Mutations in a nanobody designed against a Bacillales phage protein

The target was a phage protein from Bacillales, possibly a single domain of it: MTMTNFKQKDFTSKGGKAYKFQFPGMRAASQISDRTKNKHGIPQEEKLGDEMMKHVIVQPKLSWDSFGDNKKEFNEVITAAYHFLEGVDEDEDEGEENGNDQ

Starting nanobody (VHH), numbered sequentially along the chain: QVQLVESGGGLVQAGGSLKVSCAASGRNLFSFYVAWFRQAPGKEREFVSGIRMFDDTHYADSVKGRFTISRDNTKNTVSLQMDSLKPEDTAVYYCAARRNPRYPIKRPEEADYWGQGTQVTVSS

Predicted complex (target, then binder):
């Protein structure tokens, strides 16, 4: 474990709810990638959702029940967390709000 | 980068069905917002349908109930099944993708990648 801060990102959904993402470390990110795929290497959406809530979205604490029936909020938040985890180069798409902290 | 290639267009009679597919190379479309747009002669490109993870699908009102968008992560494809086709569905159908799936593609300028299109012609 290094002393350097792992990258964090503040994310606000269209519904106005705030979340914080944290990069979990290179080894953890690799293990997450492995766990989200079946034995044929095909992404499994349920596993991805579980991994994002457990290991990438650090605030608030989430579970499958946290979203109720709000599929749009769930989808927005989980996909944003996944995008952050995959390290899409410099988060090119997040500059339109005041969150340009890079 | 991502390259998008549409296929499956053709000529079909009104009331018929057709399936168009968008195949991607470079990255898996699983993590993108992927949309179909169409452009009829003399008209602007218009949104038809979109999809992202967890079966979050969207449809223009004019195609609801007739068109079904789907994704196959194994083939890295997004497909549009078009049933009950009408002459007014005649258009070039384009696949579009946006890297940040937080943001749907509702207008053409919001897409990061475009395919070259596939012609769908519905005869009466």
């Amino acid at each position: 474990m290094t002393m350097t801060n792992f990258k964090q990102k503040d994310f606000t959904s269209k519904g106005g709810k705030a979340y914080k993402f944290q990069f979990p470390g290179m080894r953890a990110a690799s293990q997450i990638s492995d766990r989200t795929k079946n034995k044929h290497g095909i992404p499994q959406e349920e596993k991805l959702g579980d991994e994002m809530m457990k290991h990438v979205i650090v605030q608030p604490k989430l579970s499958w029940d946290s979203f109720g029936d709000n599929k749009k909020e769930f989808n927005e938040v989980i996909t944003a967390a996944y995008h952050f985890l995959e390290g899409v180069d410099e988060d090119e798409d997040e500059g339109e709000e005041n969150g340009n902290d890079q | 980068q991502v390259q998008l290639v549409e296929s499956g267009g053709g000529l079909v009679q009104a009331g018929g069905s057709l399936k168009v597919s968008c195949a991607a190379s470079g990255r898996n479309l699983f993590s993108f917002y992927v949309a179909w747009f169409r452009q009829a002669p003399g008209k602007e490109r218009e949104f038809v349908s979109g999809i992202r993870m967890f079966d979050d699908t969207h449809y223009a009102d004019s195609v609801k109930g007739r068109f079904t968008i789907s994704r196959d992560n194994t083939k890295n494809t997004v497909s549009l099944q078009m049933d009950s086709l009408k002459p007014e569905d005649t258009a070039v159908y384009y696949c579009a993708a946006r890297r940040n799936p937080r943001y749907p593609i509702k207008r053409p300028e919001e897409a990061d990648y475009w395919g070259q299109g596939t012609q769908v012609t519905v005869s009466s």

Nothing was measured in the laboratory; all structures and effects on binding are model predictions.

The first step, p.Tyr103Ile in CDR3, left predicted affinity essentially unchanged. Neither side chain touched the target steadily. The pose shifted, and binder Arg102 left target Phe11 and Thr12 to lie near the like-charged Lys9. The starting design remained the reference, the best design so far.

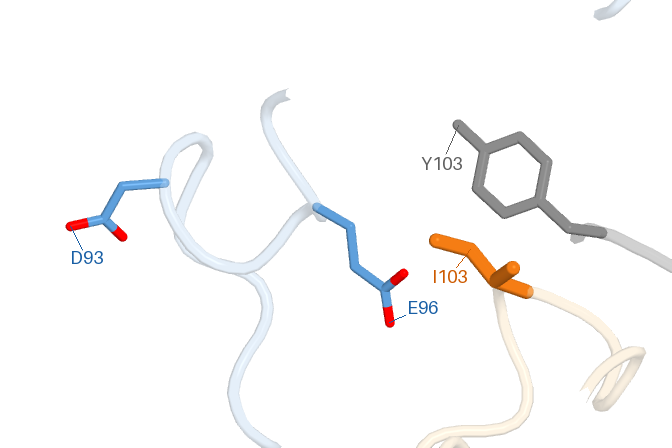
Binder p.Tyr103Ile near target Asp93 and Glu96, with the old side chain gray, the new one orange and target residues blue. Throughout, dashed lines are the polar contacts of just the one model drawn; the text follows the consensus of the predictions, so the two can differ.

With p.Phe54Val in CDR2, the modelled interaction got weaker. The phenylalanine had packed against target Glu45, Phe74, Asn75 and Ile78, and its backbone had hydrogen-bonded to Glu45. The variant could not be placed confidently, perhaps because valine was too short to span this helical surface.

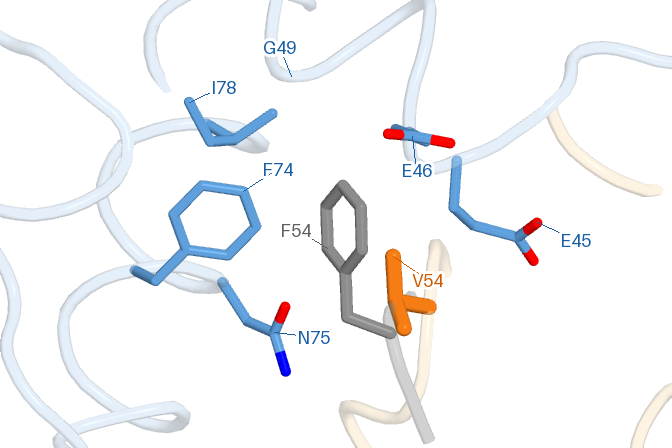
Binder p.Phe54Val with target Glu45, Phe74, Asn75 and Ile78.

The CDR3 mutation p.Asp112Ser raised predicted affinity and was carried into a new reference. Neither residue made a steady target contact, but the pose moved: binder Arg99 gained a salt bridge to target Glu86, while binder Thr74 left target Ile42. Removing a negative charge may have suited the target's acidic tail, although the effect appeared indirect.

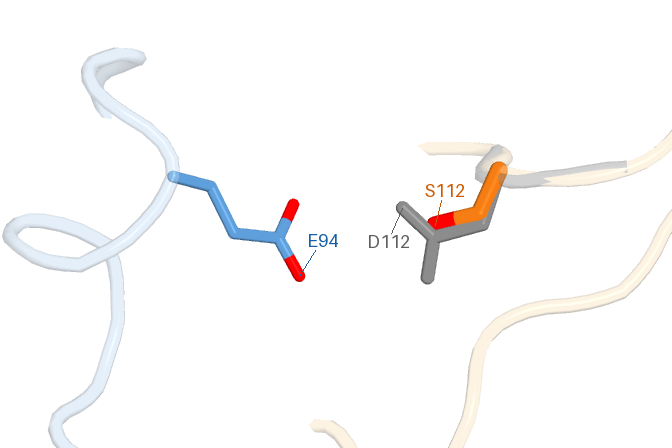
Binder p.Asp112Ser near target Glu94, with the old binder laid onto the new pose.

Next, p.Asn100Tyr in CDR3 was inferior by the computed score. The asparagine had packed on target Tyr82 and His83 and hydrogen-bonded to His83 and Glu86. Tyrosine kept the packing and reached Val88, but both hydrogen bonds disappeared, as did the salt bridge of binder Arg99. The extra bulk apparently did not repay these polar losses.

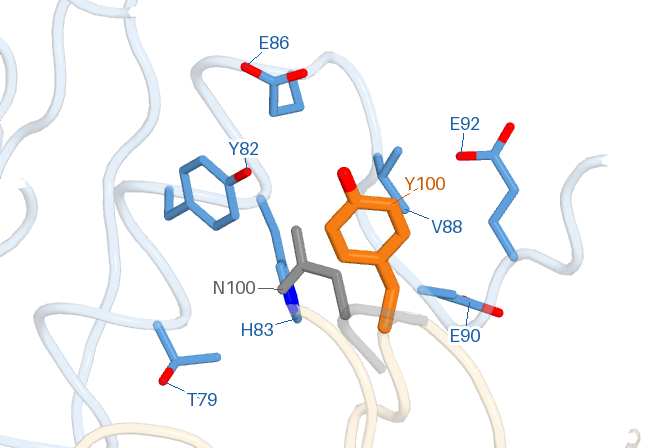
Binder p.Asn100Tyr with target Tyr82, His83, Glu86 and Val88.

For p.Glu109Leu, also in CDR3, predicted affinity was lower. Neither residue engaged the target steadily, so the contacts left the result unexplained.

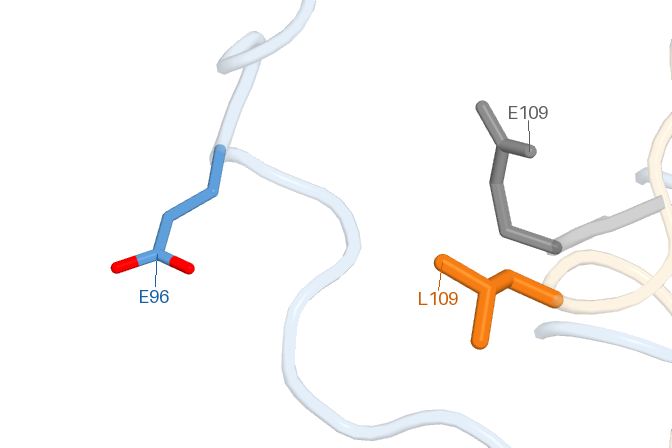
Binder p.Glu109Leu near target Glu96.

Combining p.Arg98Lys + p.Asn100Tyr weakened the modelled interaction. Binder Arg98, in CDR3, had grazed target Glu90, Asp91 and Glu94, whereas lysine had no steady partner. Tyrosine again traded the hydrogen bonds to target His83 and Glu86 for packing on Val88. It had already been unfavorable alone, so the part played by lysine was unclear.

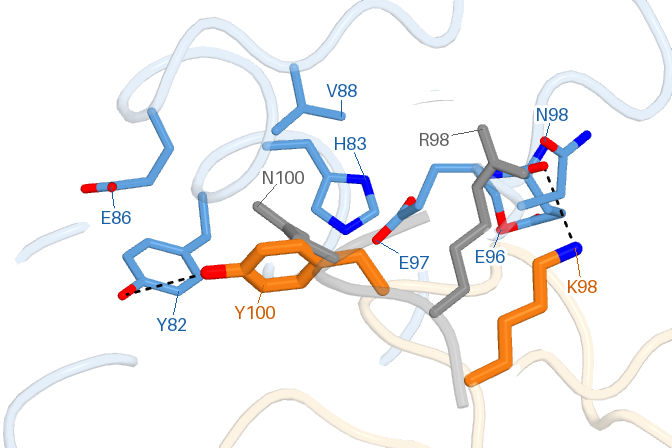
Binder p.Arg98Lys + p.Asn100Tyr with target Tyr82, His83, Glu86, Val88 and Glu96 to Asn98.

The CDR3 charge reversal p.Arg107Asp lowered predicted affinity. Arginine had only brushed target Asn98, and aspartate made no lasting contact. In the shifted pose, binder Asn100 lost its hydrogen bond to target Glu86. Repulsion from the acidic tail was a possible cause.

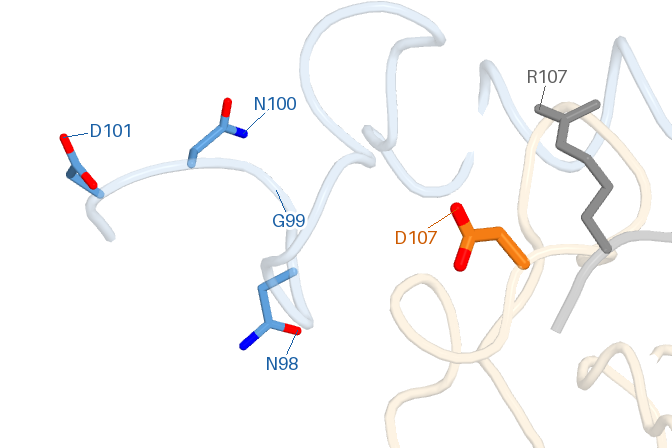
Binder p.Arg107Asp near target Asn98 to Asp101.

After p.Asp55Gly in CDR2, the modelled interaction was much weaker, and no reliable pose emerged. Aspartate had made only marginal contact with target Glu45 and Lys71. That seemed too little to explain the loss, and glycine may instead have loosened the loop carrying binder Phe54.

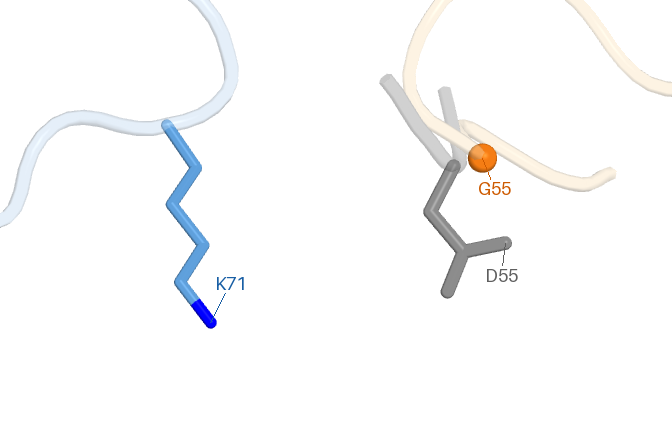
Binder p.Asp55Gly near target Lys71.

The pair p.Phe54Tyr + p.Arg107Tyr was inferior to the reference by the computed score. Binder Tyr54 retained the aromatic packing and added hydrogen bonds to the backbone of target Glu45 and Gly49, but its own backbone bond to target Asn75 was lost. Binder Tyr107 gave up the faint contact with target Asn98, and binder Met53 left target Thr79. The cost could not be assigned to either mutation.

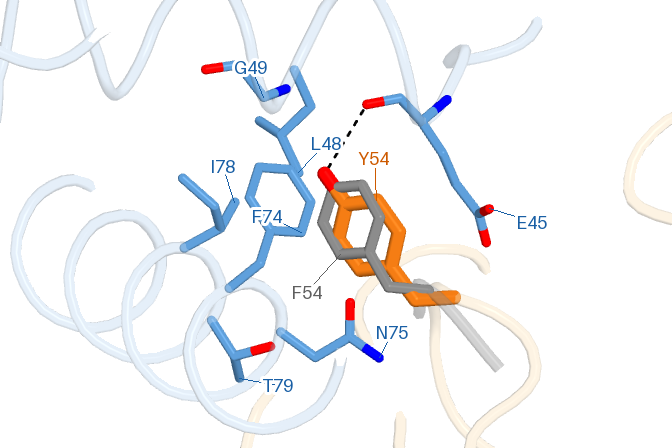
Binder p.Phe54Tyr with target Glu45, Gly49, Phe74, Asn75 and Ile78.

In CDR1, p.Phe30Leu made predicted affinity far lower. The ring had rested against target Pro43, Gln44, Glu45 and Leu48; with leucine, the complex could not be modelled confidently. Hydrophobicity alone therefore seemed insufficient, and this patch probably needed a broad, flat side chain.

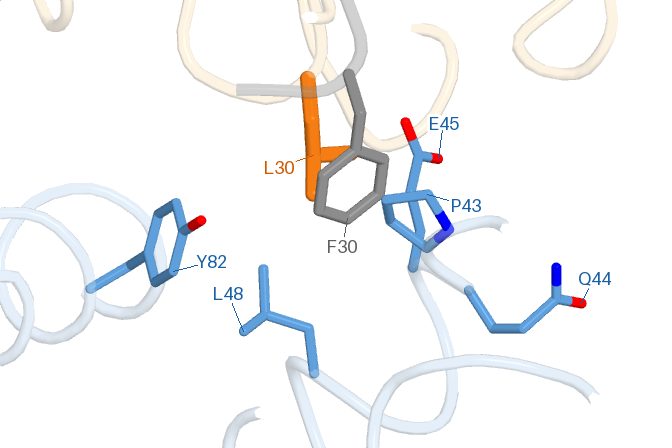
Binder p.Phe30Leu with target Pro43, Gln44, Glu45, Leu48 and Tyr82.

The modelled interaction got weaker with p.Arg98Asn. The light contacts with target Glu90, Asp91 and Glu94 vanished, and binder Met53 and Asn100 both slipped off target Tyr82. Arginine's reach and charge may have helped near this acidic stretch, which would also fit the shorter lysine losing those contacts.

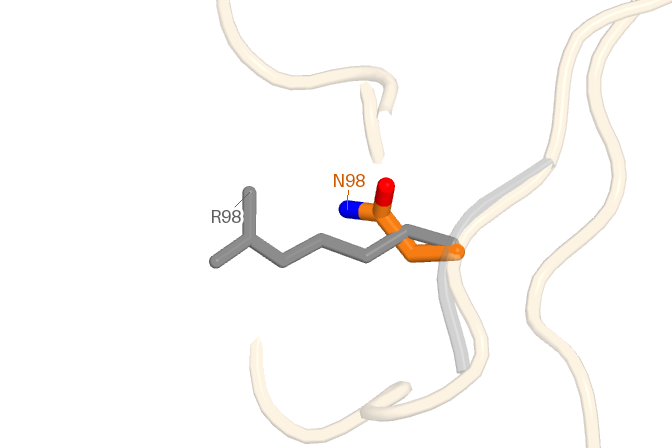
Binder p.Arg98Asn, with the old binder laid onto the new pose and no target residue close enough to draw.

Together, p.Ser31Gly + p.Met53Tyr were far inferior by the computed score and left the pose uncertain. Binder Ser31, in CDR1, had touched target Tyr82, while Met53, in CDR2, had lain against target Glu45, Leu48, Thr79 and Tyr82. A rigid ring may have fitted poorly where flexible methionine sat, but the loss of serine could also have mattered.

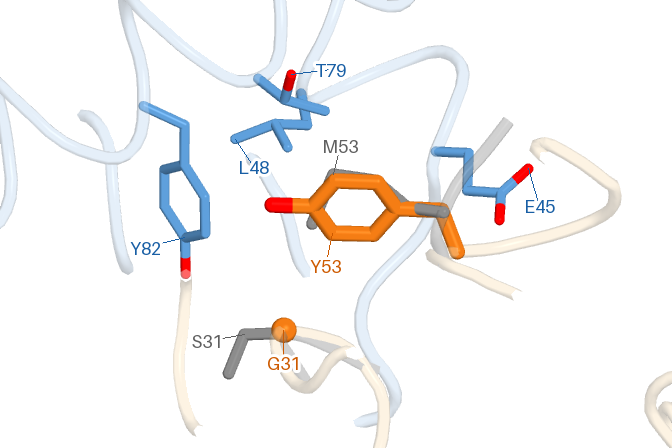
Binder p.Ser31Gly + p.Met53Tyr, laid onto the earlier pose, with target Glu45, Leu48, Thr79 and Tyr82.

Predicted affinity was much lower for p.Phe30Gly + p.Phe54Ile, which had no dependable pose. The step removed both the ring lying on target Pro43 and Leu48 and the ring lying on target Phe74 and Ile78. The result agreed with the earlier aliphatic replacements at each position, without separating the two contributions.

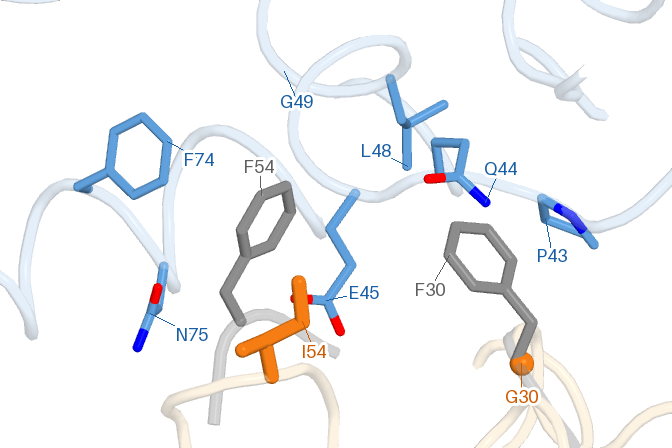
Binder p.Phe30Gly + p.Phe54Ile, laid onto the earlier pose, with target Pro43, Glu45, Leu48, Phe74 and Asn75.

With p.Asp55Ser, the modelled interaction was weaker. The marginal contacts with target Glu45 and Lys71 were gone, as was the hydrogen bond from binder Asn100 to target Glu86. Serine cost less than glycine had, suggesting that a side chain helped to shape the loop and that aspartate did so better, or added some attraction to Lys71.

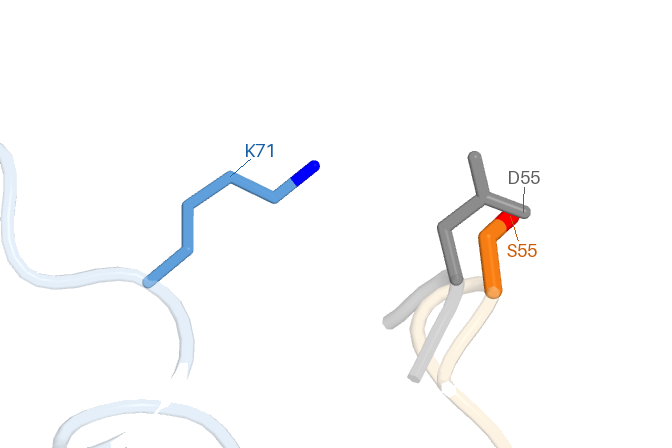
Binder p.Asp55Ser near target Lys71.

Introducing p.Arg102Gly into CDR3 reduced predicted affinity. Arginine had packed on target His83 and Glu90, although its charge lay close to that of Lys9. Glycine removed the repulsion but only skimmed target Glu76, and binder Met53 and Asn100 moved off target Tyr82. The lost packing presumably outweighed the electrostatic relief.

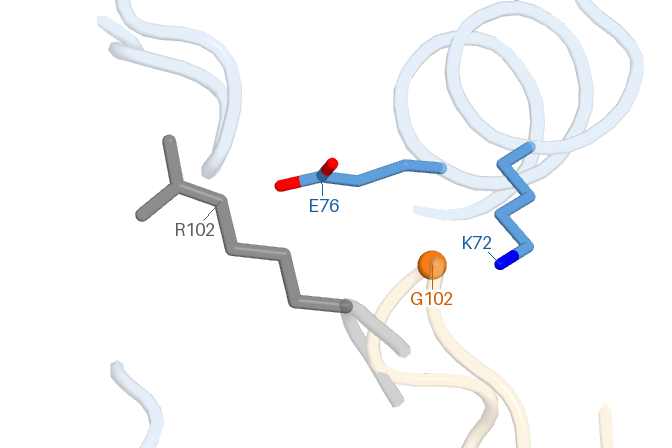
Binder p.Arg102Gly near target Lys72 and Glu76, with the old binder laid onto the new pose.

The step p.Asp56Ile + p.Ser112Asp greatly weakened the modelled interaction and gave no trustworthy pose. Binder Asp56, in CDR2, had packed on target Asn75, while Ser112 had no steady contact. Restoring Asp112 undid an earlier gain, but the starting design had docked with it. A nonpolar isoleucine beside the polar Asn75 thus probably contributed as well.

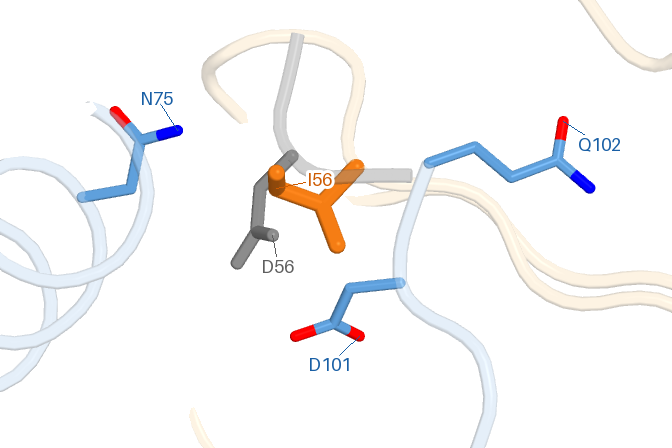
Binder p.Asp56Ile with target Asn75, Asp101 and Gln102.

In CDR3, p.Pro101Ser was superior by the computed score and was added to the reference. Proline had scarcely reached target His83, whereas serine hydrogen-bonded to it through both backbone and side chain. Replacing proline supplies a hydroxyl and frees a backbone amide, which plausibly suited the imidazole. Binder Phe30 also shifted from target Gln44 and Glu45 toward Tyr82, and binder Arg99 gained packing on target Val88.

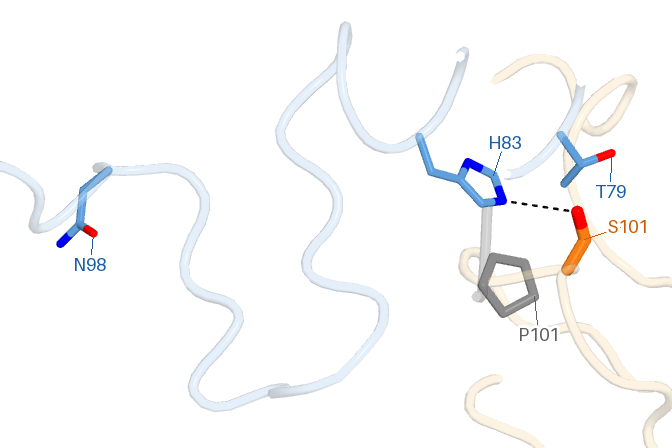
Binder p.Pro101Ser with target Thr79, His83 and Asn98.

For p.Met53His + p.Phe54Ala, predicted affinity was far lower and the placement of the binder was unresolved. Methionine had covered target Leu48 and Thr79, and phenylalanine had covered target Glu45, Phe74, Asn75 and Ile78. Making one more polar and truncating the other probably dismantled the hydrophobic contact of CDR2, though neither mutation was tested alone.

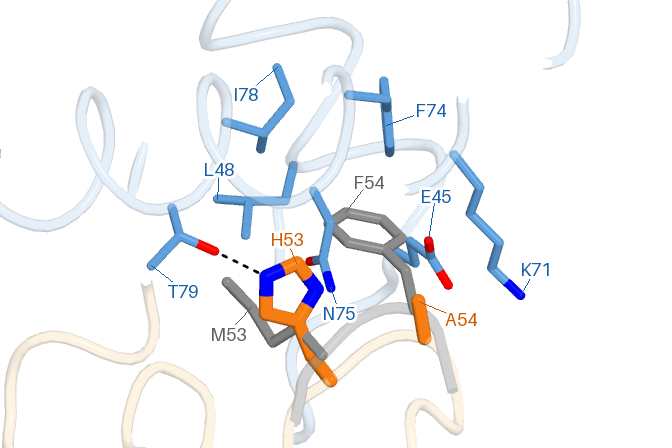
Binder p.Met53His + p.Phe54Ala with target Glu45, Leu48, Phe74, Asn75, Ile78 and Thr79.

With p.Asp56Glu + p.Arg102Leu, the modelled interaction got stronger, and both mutations were kept. Binder Asp56 had lain at the margin of target Lys72 and Asn75, and the longer glutamate hydrogen-bonded to Asn75. Binder Arg102 had touched target Phe11 while sitting near Lys9; in the shifted pose, leucine packed on target Glu76, Thr79 and Ala80. Unlike glycine, it removed the charge while still supplying a packing surface. Either mutation, or both, could have produced the gain.

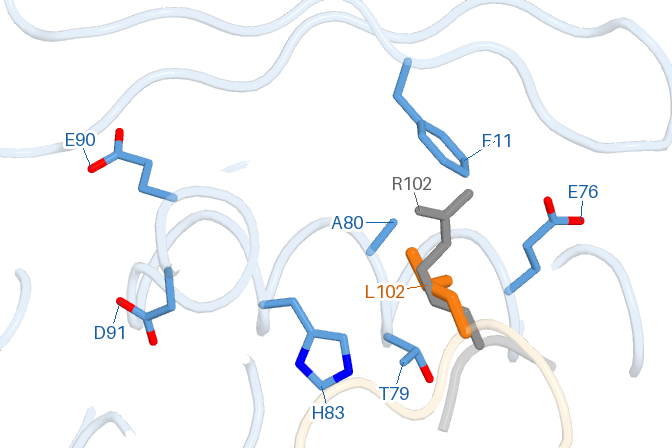
Binder p.Arg102Leu with target Phe11, Glu76, Thr79, Ala80 and His83.

The best design overall carried p.Asp56Glu + p.Pro101Ser + p.Arg102Leu + p.Asp112Ser. Its interface was modelled with confidence, and its predicted affinity was far higher than at the start.

Final sequence: QVQLVESGGGLVQAGGSLKVSCAASGRNLFSFYVAWFRQAPGKEREFVSGIRMFDETHYADSVKGRFTISRDNTKNTVSLQMDSLKPEDTAVYYCAARRNSLYPIKRPEEASYWGQGTQVTVSS

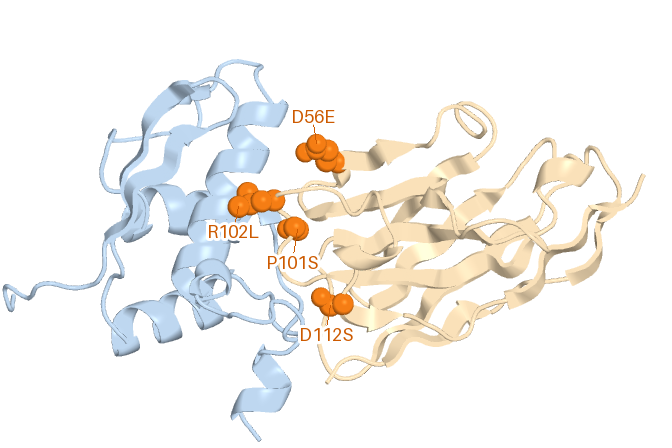
The whole final complex, with the target pale blue, the binder pale orange and the side chains that differ from the start as orange spheres.

Overall, the predictions favored a hydrophobic core built from binder Phe30 on target Pro43 and Tyr82, binder Met53 on target Leu48 and Thr79, and binder Phe54 on target Glu45, Phe74, Asn75 and Ile78. The evidence for aromatic rings at binder positions 30 and 54 was direct, whereas that for methionine came only from paired mutations. Binder Ser31 touched target Tyr82, and framework Arg71 formed a salt bridge with target Glu45.

Around this core, the predictions favored a small hydrogen-bonding residue at binder position 101, facing target His83, and asparagine over tyrosine at position 100. As a pair, they also favored a longer polar side chain at binder position 56, reaching target Asn75, and an uncharged aliphatic one at 102, against the target helix at Glu76, Thr79 and Ala80. Serine was preferred to aspartate at binder position 112. They disfavored smaller replacements for either phenylalanine, glycine at binder positions 55 and 102, and the tested replacements of binder Asp55, Arg98, Arg107 and Glu109, even though those residues made little or no direct contact with the target.